The starting design was a 70-residue minibinder that lay against the bacterial transcription termination/antitermination protein NusG, touching it mainly through two strands and a helix.

Target sequence: MPARRLEQEHWYALHCKSRHERQVDARLHVKGVLTYLAEHETVALWGARRRKVKKNLLPGYVLVRAQMNARTHLEILQTPGVVKIVGKPWPQLSWIPDEQVESLRVMLGAQLPVEEVAYWNLGDRVEVMAGPLAGLRGYVATNDHRRKRVIVSISLLRRSVAVEVEAQLLRQVEARAGLCEV

Starting binder sequence: GIKSIVVYNEDGNTIYIFTDEDGNETRITLEEFKRLIEEYRGRARLFAILEEDENGDPLLIFIAELLDEQ

In silico complex, binder last:
Amino acid sequence: MPARRLEQEHWYALHCKSRHERQVDARLHVKGVLTYLAEHETVALWGARRRKVKKNLLPGYVLVRAQMNARTHLEILQTPGVVKIVGKPWPQLSWIPDEQVESLRVMLGAQLPVEEVAYWNLGDRVEVMAGPLAGLRGYVATNDHRRKRVIVSISLLRRSVAVEVEAQLLRQVEARAGLCEV
Amino acid sequence: GIKSIVVYNEDGNTIYIFTDEDGNETRITLEEFKRLIEEYRGRARLFAILEEDENGDPLLIFIAELLDEQ
């Protein structure tokens, strides 16, 4: 049952220590583990200067493709920077379907660079200015006090979800913003 | 509005929802998704979220905003 299902190669998400994604990727590569780090170019403001940087689209995560057995599982977990494999623990494990990883790779070639510009506080009422959620309103559900991604609570796919959105794609909704829905 | 595609997993199946300029949602196929992404190459913004669902399983959602040329 579970062991047979793990004999196939699957994509797994590794939760990594903050800003260790590239190191984890490199360390797993040295071990012969196939990885995918979803990076894209973006533009960062540094004072008055604009510069291109590579950003992880999934901060804190590295994807790996493996046929999981006890040895490989331990080898991955012992890699410095790896916190856990997302999902159910060994020997069940949880994986990401192949098609979804394929679709992510397809999308990365179409992406435009974005600009980081804003800081947000917990509870701020916001509207998404761009992206597929443009025009939707919600509130900042968490903010680690930097110009990073911000968790926003919105209605998505007929369910309420906490969505991580690039901070520069949000604008604050003034107290009257709801009255301007014309 | 802006055209978009939302991609997520449900019960092991990858689901693609296209939203048109008027906000109408339509489920599309993988082949239609690939065609749209190629049509909008260099004109798409991608957002991605990885969360754990109620059962602790990975929930990967990503969204592409499809920008018309202007």
């Amino acid at each position: 049952m579970p062991a047979r299902r793990l004999e196939q190669e699957h994509w797994y998400a590794l939760h990594c220590k903050s800003r260790h994604e590239r190191q984890v990727d490199a360390r797993l590569h040295v071990k012969g583990v196939l990885t995918y780090l979803a990076e894209h170019e973006t533009v960062a403001l540094w004072g008055a200067r604009r510069r291109k940087v590579k950003k992880n689209l999934l901060p804190g995560y590295v994807l790996v493709r493996a046929q999981m057995n006890a040895r490989t599982h331990l080898e991955i977990l012992q890699t410095p920077g790896v916190v856990k494999i997302v999902g159910k623990p060994w020997p069940q494990l949880s994986w990401i379907p192949d098609e979804q990883v394929e679709s992510l790779r397809v999308m990365l070639g179409a992406q435009l660079p974005v600009e980081e510009v804003a800081y947000w506080n917990l509870g701020d009422r916001v509207e998404v200015m761009a992206g597929p959620l443009a025009g939707l309103r919600g509130y900042v559900a968490t903010n680690d006090h930097r110009r990073k991604r911000v968790i926003v609570s919105i209605s998505l796919l007929r369910r309420s979800v906490a969505v991580e959105v690039e901070a520069q794609l949000l604008r604050q909704v003034e107290a009257r913003a709801g009255l301007c829905e014309v | 509005g802006i055209k978009s595609i939302v991609v997520y997993n449900e019960d092991g199946n990858t689901i693609y929802i296209f939203t048109d300029e008027d906000g109408n949602e339509t489920r599309i196929t993988l082949e239609e998704f690939k065609r749209l992404i190629e049509e909008y190459r260099g004109r798409a913004r991608l957002f991605a979220i990885l969360e754990e669902d109620e059962n602790g399983d990975p929930l990967l959602i990503f969204i592409a905003e499809l920008l018309d040329e202007q």

The binder's fourth and fifth strands presented L46, A48, L50, L60 and F62 to a largely nonpolar surface that included target L57, L58, Y61, V86, L104 and M107. From the binder's first helix, L30, F33, K34 and I37 met the target helix between E99 and M107. Salt bridges joined binder K34, E52 and D57 to target E102, K84 and K88, respectively.

All structures and outcomes here came from prediction, with designs judged by computed interface scores and not by measured binding. At each step, a script made one or more mutations in the running best.

## Step 1: Y16H/F47K

Y16H/F47K scored about level with the starting design, which remained the running best. On the second strand, histidine kept the tyrosine's hydrogen bond to target S103 but lost its hold on E99. Position 47, on the fourth strand, had no steady partner as either phenylalanine or lysine. The pose shifted, and binder T14 gained a hydrogen bond to the backbone of target Q100. Gains and losses may have cancelled, although neither mutation's effect could be separated out.

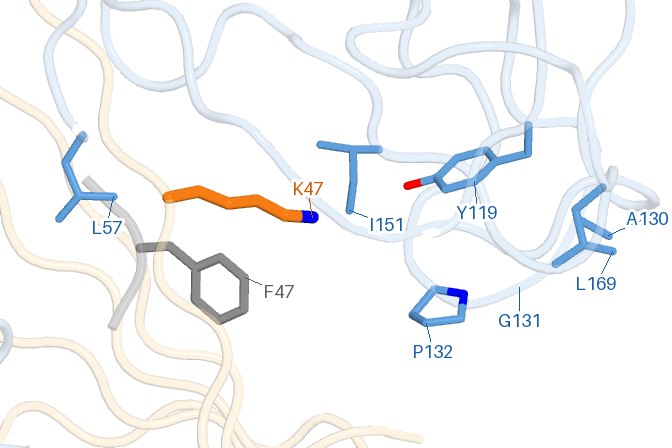
F47K, with the old side chain in gray, the new one in orange and target residues, including L57, P132 and L169, in blue. Only one of the repeated predictions is pictured each time, with dashes for its possible hydrogen bonds; the discussion ignores those that don't recur across predictions.

## Step 2: Y8M/E65L

With Y8M/E65L, the design was inferior by the score, and both mutations were dropped. Binder Y8, on the first strand, had rested against target L157, whereas methionine only grazed Q100. On the fifth strand, E65 had lain against target G131 and P132, but leucine found no lasting contact. Both positions lost packing despite shedding polar groups, and either could have caused the decline.

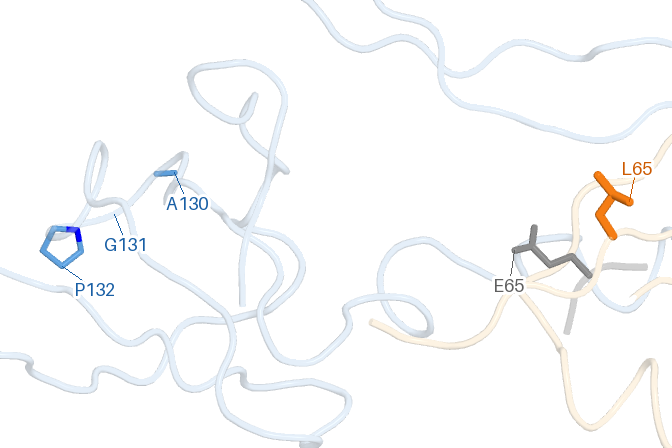
E65L beside target A130, G131 and P132.

## Step 3: F33A

F33A was predicted to destabilize the complex and was not kept. The phenylalanine had reached from the binder's first helix to target S103, V106 and M107, and alanine held none of them. A methyl group was probably too short to cover this mostly nonpolar patch. New contacts elsewhere, including binder K34 against target V106, did not make up the difference.

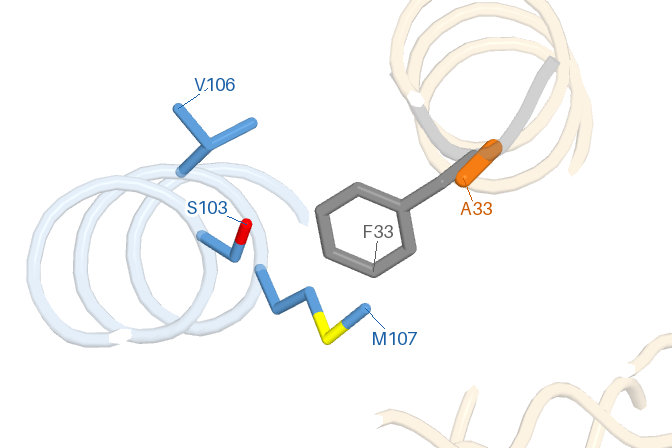
F33A with target S103, V106 and M107.

## Step 4: A44H/E52Q

The pair A44H/E52Q scored above the starting design and became the running best. The mutations lay at opposite ends of the fourth strand. Binder A44 had shared a main-chain hydrogen bond with target L112. Histidine instead bonded to the backbone of target M107, packed against A110 and Q111, and made a backbone hydrogen bond to Q111. At position 52, glutamine gave up the salt bridge with target K84 but stayed against V86.

The binder also shifted, bringing its N9 and T14 into new hydrogen bonds with target Q100. A ring able both to pack and to bond plausibly suited the end of the target helix, but neither mutation was tested alone, so the credit belonged to the pair.

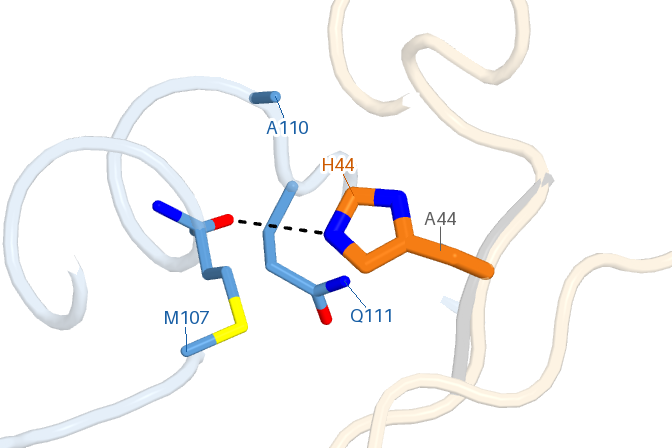
A44H with target M107, A110 and Q111, the old binder laid onto the new pose.

## Step 5: F62L

By the model, F62L made the design more likely to bind, and it was carried forward. On the fifth strand, phenylalanine had touched target Q100, L104 and M107; leucine kept L104 and M107 and met S103 in place of Q100. As the pose moved, binder L50 reached target A13 and binder P58 reached target W95, while the hydrogen bonds from binder N9 and T14 to Q100 disappeared. The smaller, still hydrophobic side chain may have let the strands settle more closely.

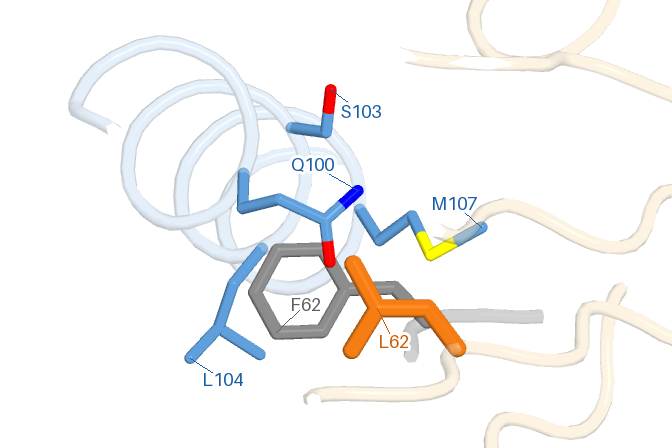
F62L among target Q100, S103, L104 and M107.

## Step 6: Y16H

Y16H, now made alone, was superior by the score and joined the running best. Tyrosine had hydrogen-bonded to target E99 and S103, whereas histidine bonded to S103 and packed against E99. Nearby, binder T14 recovered its hydrogen bonds to target Q100 and also packed against it, suggesting that the shorter ring let the second strand approach more favorably. The same mutation had brought no gain in step 1, but there it came with F47K and in a different background.

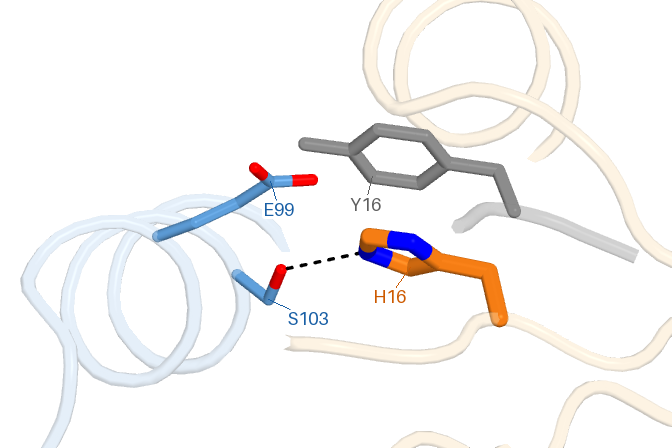
Y16H next to target E99 and S103.

## Step 7: F47P

F47P scored below the running best and was discarded. Phenylalanine had only brushed target L169, and proline made similarly faint contact with R149, V163 and E164, so the contacts did not explain the result. Proline lacks a backbone amide hydrogen and restricts the chain's geometry, and it may have disturbed the strand between binder L46 and A48, both of which lay on the target.

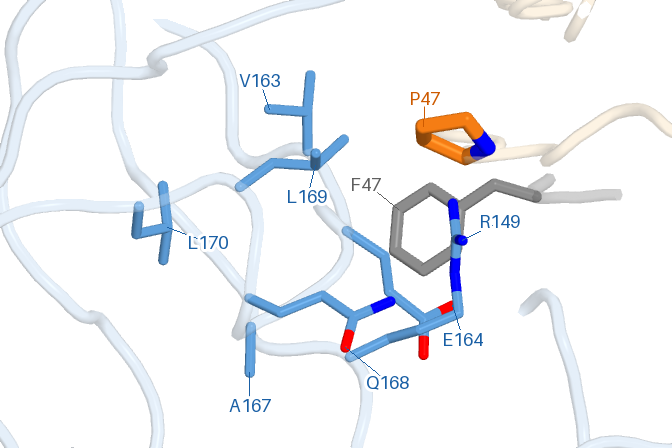
F47P with target residues including R149, V163, E164 and L169.

## Step 8: R43E

The charge reversal R43E left the design less likely to bind, by the model, and arginine was retained. Neither side chain at this loop position touched the target steadily. However, the adjacent binder H44 lost its packing against target Q111, and binder N9 lost its packing against target Q100. An indirect effect, through loop shape or overall charge, was a possible cause.

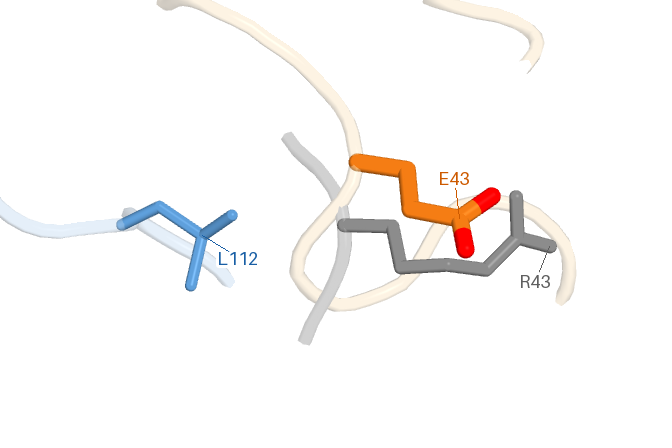
R43E shown with target L112.

## Step 9: F33W

Enlarging the ring with F33W gave a design inferior by the score, so phenylalanine stayed. Tryptophan covered the same target residues, S103, V106 and M107, but binder T14 lost both its packing and its hydrogen bonds with target Q100. Taken with F33A, this suggested a preferred size: alanine could not reach the patch, while tryptophan may have fitted only at a cost to nearby contacts.

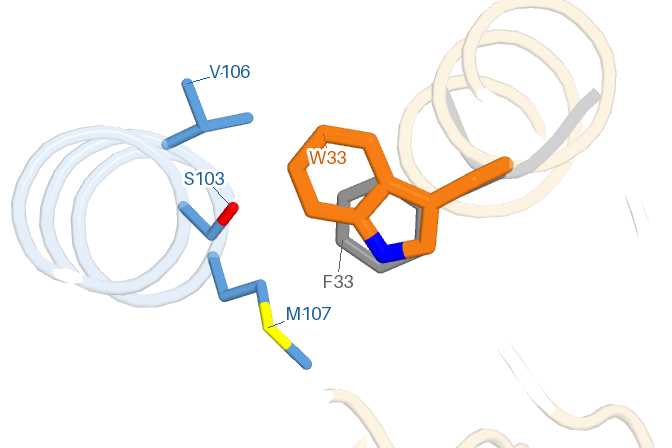
F33W with target S103, V106 and M107, the old binder laid onto the new pose.

## Step 10: A48V/E51Y

A48V/E51Y scored far below the running best and was set aside. On the fourth strand, alanine had sat against target L57 and L58; valine kept L58 but exchanged L57 for L104. Tyrosine reached target V161 from a position where glutamate had no steady partner. Elsewhere, binder T14 lost its hydrogen bonds to target Q100, and binder K34 its packing against target E102. Added bulk at either site may have unsettled the fit, but the step could not show which.

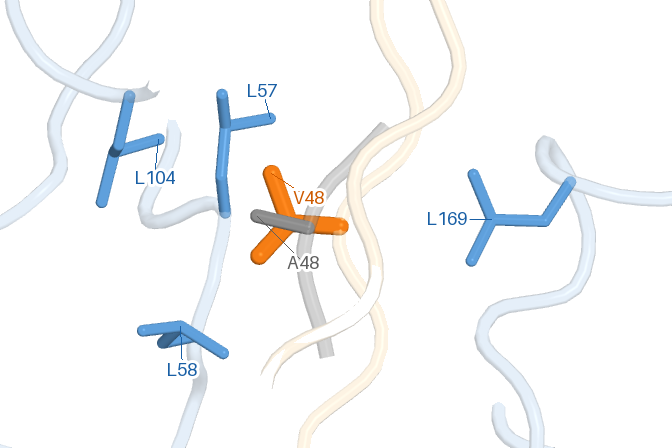
A48V among target L57, L58, L104 and L169.

## Step 11: F47T

F47T made no appreciable difference to the score and was not adopted. Like proline, threonine traded a glancing contact with target L169 for equally light ones with R149, V163 and E164. Additions elsewhere, including a salt bridge between binder E54 and target R159, brought no net benefit. Because threonine suits strands, its tolerance supported the inference that F47P had suffered from backbone constraints more than from losing the aromatic ring.

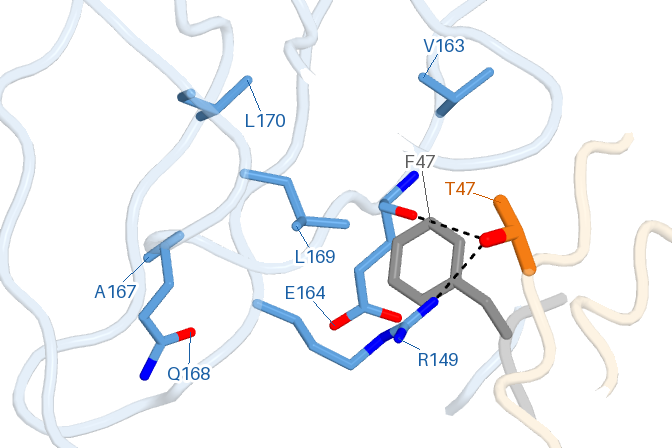
F47T with target residues including R149, V163, E164 and L169.

## Step 12: L30M

The L30M variant was comparable by the score, leaving the running best unchanged. Leucine, on the first helix, had leaned on target E99, and the longer methionine reached E102 as well. The pose shifted, however, and binder H16 and K34 lost their packing against those same target residues. Contact appeared to have been redistributed with little overall effect.

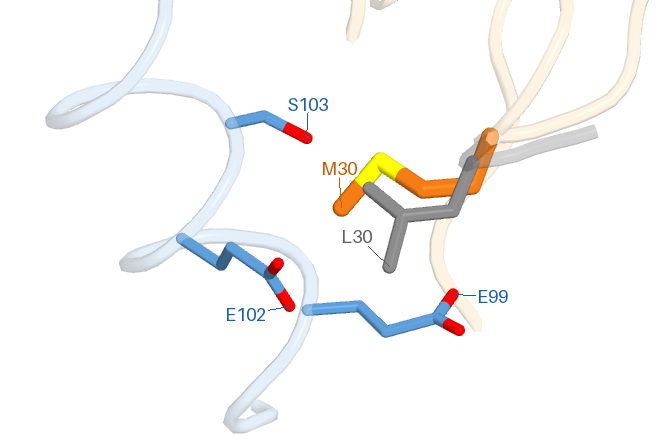
L30M beside target E99, E102 and S103.

## Step 13: L30N/G56I

L30N/G56I was predicted to destabilize the complex greatly and was rejected. Binder L30 had packed against target E99, while G56, on the fifth strand, had just skimmed target G87 and K88. The variant could not be placed reliably on the target, so its contacts offered no explanation. Asparagine might have weakened the helix or its packing, or isoleucine might have been unable to adopt the glycine's backbone shape.

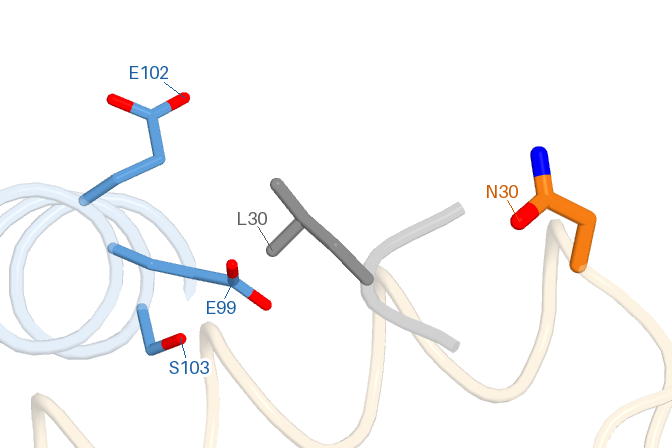
L30N with target E99, E102 and S103, the variant laid onto the earlier design's pose.

## Step 14: L50S

After L50S, the design was far less likely to bind, by the model, and leucine was kept. From the fourth strand, it had spanned target A13, Y61 and V86, whereas serine touched only Y61. The pose shifted, binder P58 left target W95, and binder T14 lost a hydrogen bond to target Q100. A small polar side chain probably left this hydrophobic site underfilled and removed an anchor for the strand.

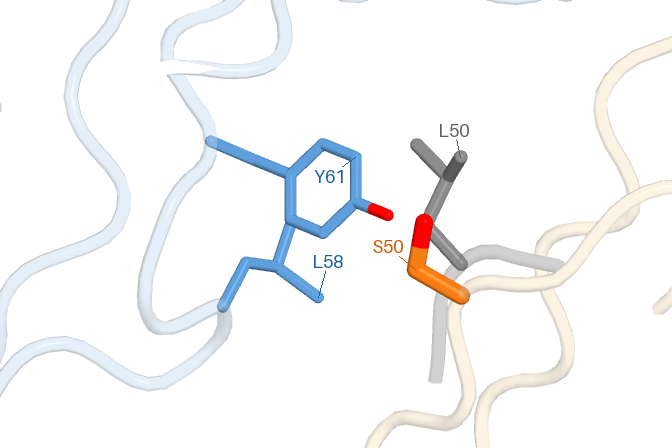
L50S with target L58 and Y61, the old binder laid onto the new pose.

## Step 15: I63T

I63T scored on a par with the running best and was not carried forward. This fifth-strand isoleucine had packed against target P132 and L133 in the starting design, but by now it only grazed M107, as did threonine. With so little contact at stake, the position apparently tolerated a more polar side chain of similar branching.

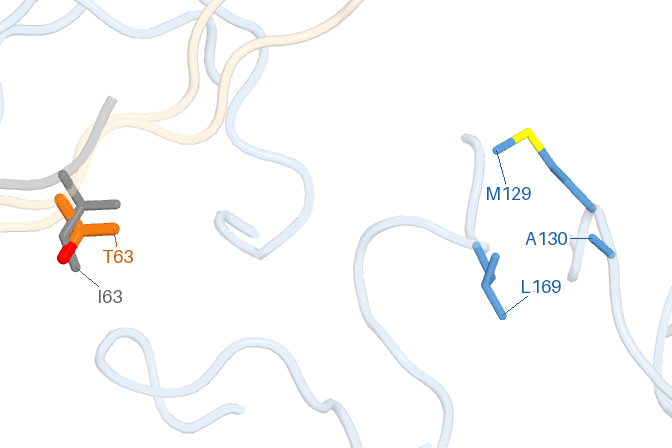
I63T shown with target M129, A130 and L169.

## What the predictions favored

The best design overall was the one from step 6, carrying Y16H/A44H/E52Q/F62L. It scored far above the starting design, and its interface was predicted with confidence.

Final binder sequence: GIKSIVVYNEDGNTIHIFTDEDGNETRITLEEFKRLIEEYRGRHRLFAILEQDENGDPLLILIAELLDEQ

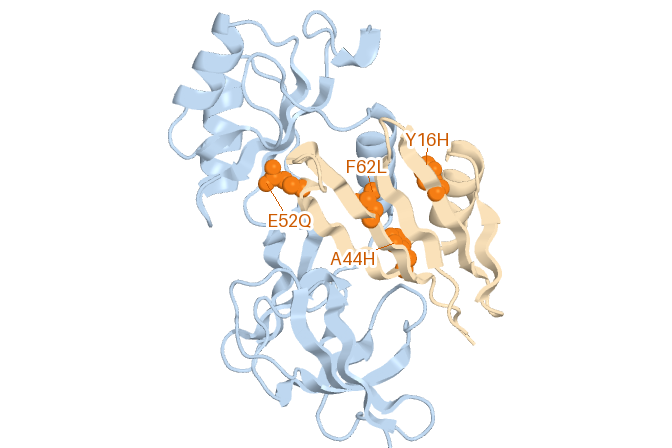
The whole final complex, with the target in pale blue, the binder in pale orange and side chains that differ from the start as orange spheres.

Against NusG, the predictions favored a hydrophobic face with closely matched side-chain sizes. On the binder, this meant leucine at 50 against target A13, Y61 and V86, phenylalanine at 33 over target S103, V106 and M107, and leucine in preference to phenylalanine at 62. Binder I37, L46 and A64 also surrounded target M107, and binder A48 and L60 covered target L58, although none of these was tested alone.

Around that core, the favored design placed compact polar groups. Binder H16 bonded to target S103, binder T14 to target Q100, and binder H44, introduced together with Q52, to the backbone of target M107 and A110. Salt bridges from binder K34 and D57 to target E102 and K88 persisted, while the one to target K84 was not needed for a higher score. Binder positions 47 and 63 tolerated threonine, and position 30 tolerated methionine.

The predictions disfavored a much smaller or a larger residue at binder position 33, a small polar one at 50, proline at 47 and glutamate at 43. They also disfavored Y8M/E65L and, more strongly, A48V/E51Y and L30N/G56I, each judged only as a pair.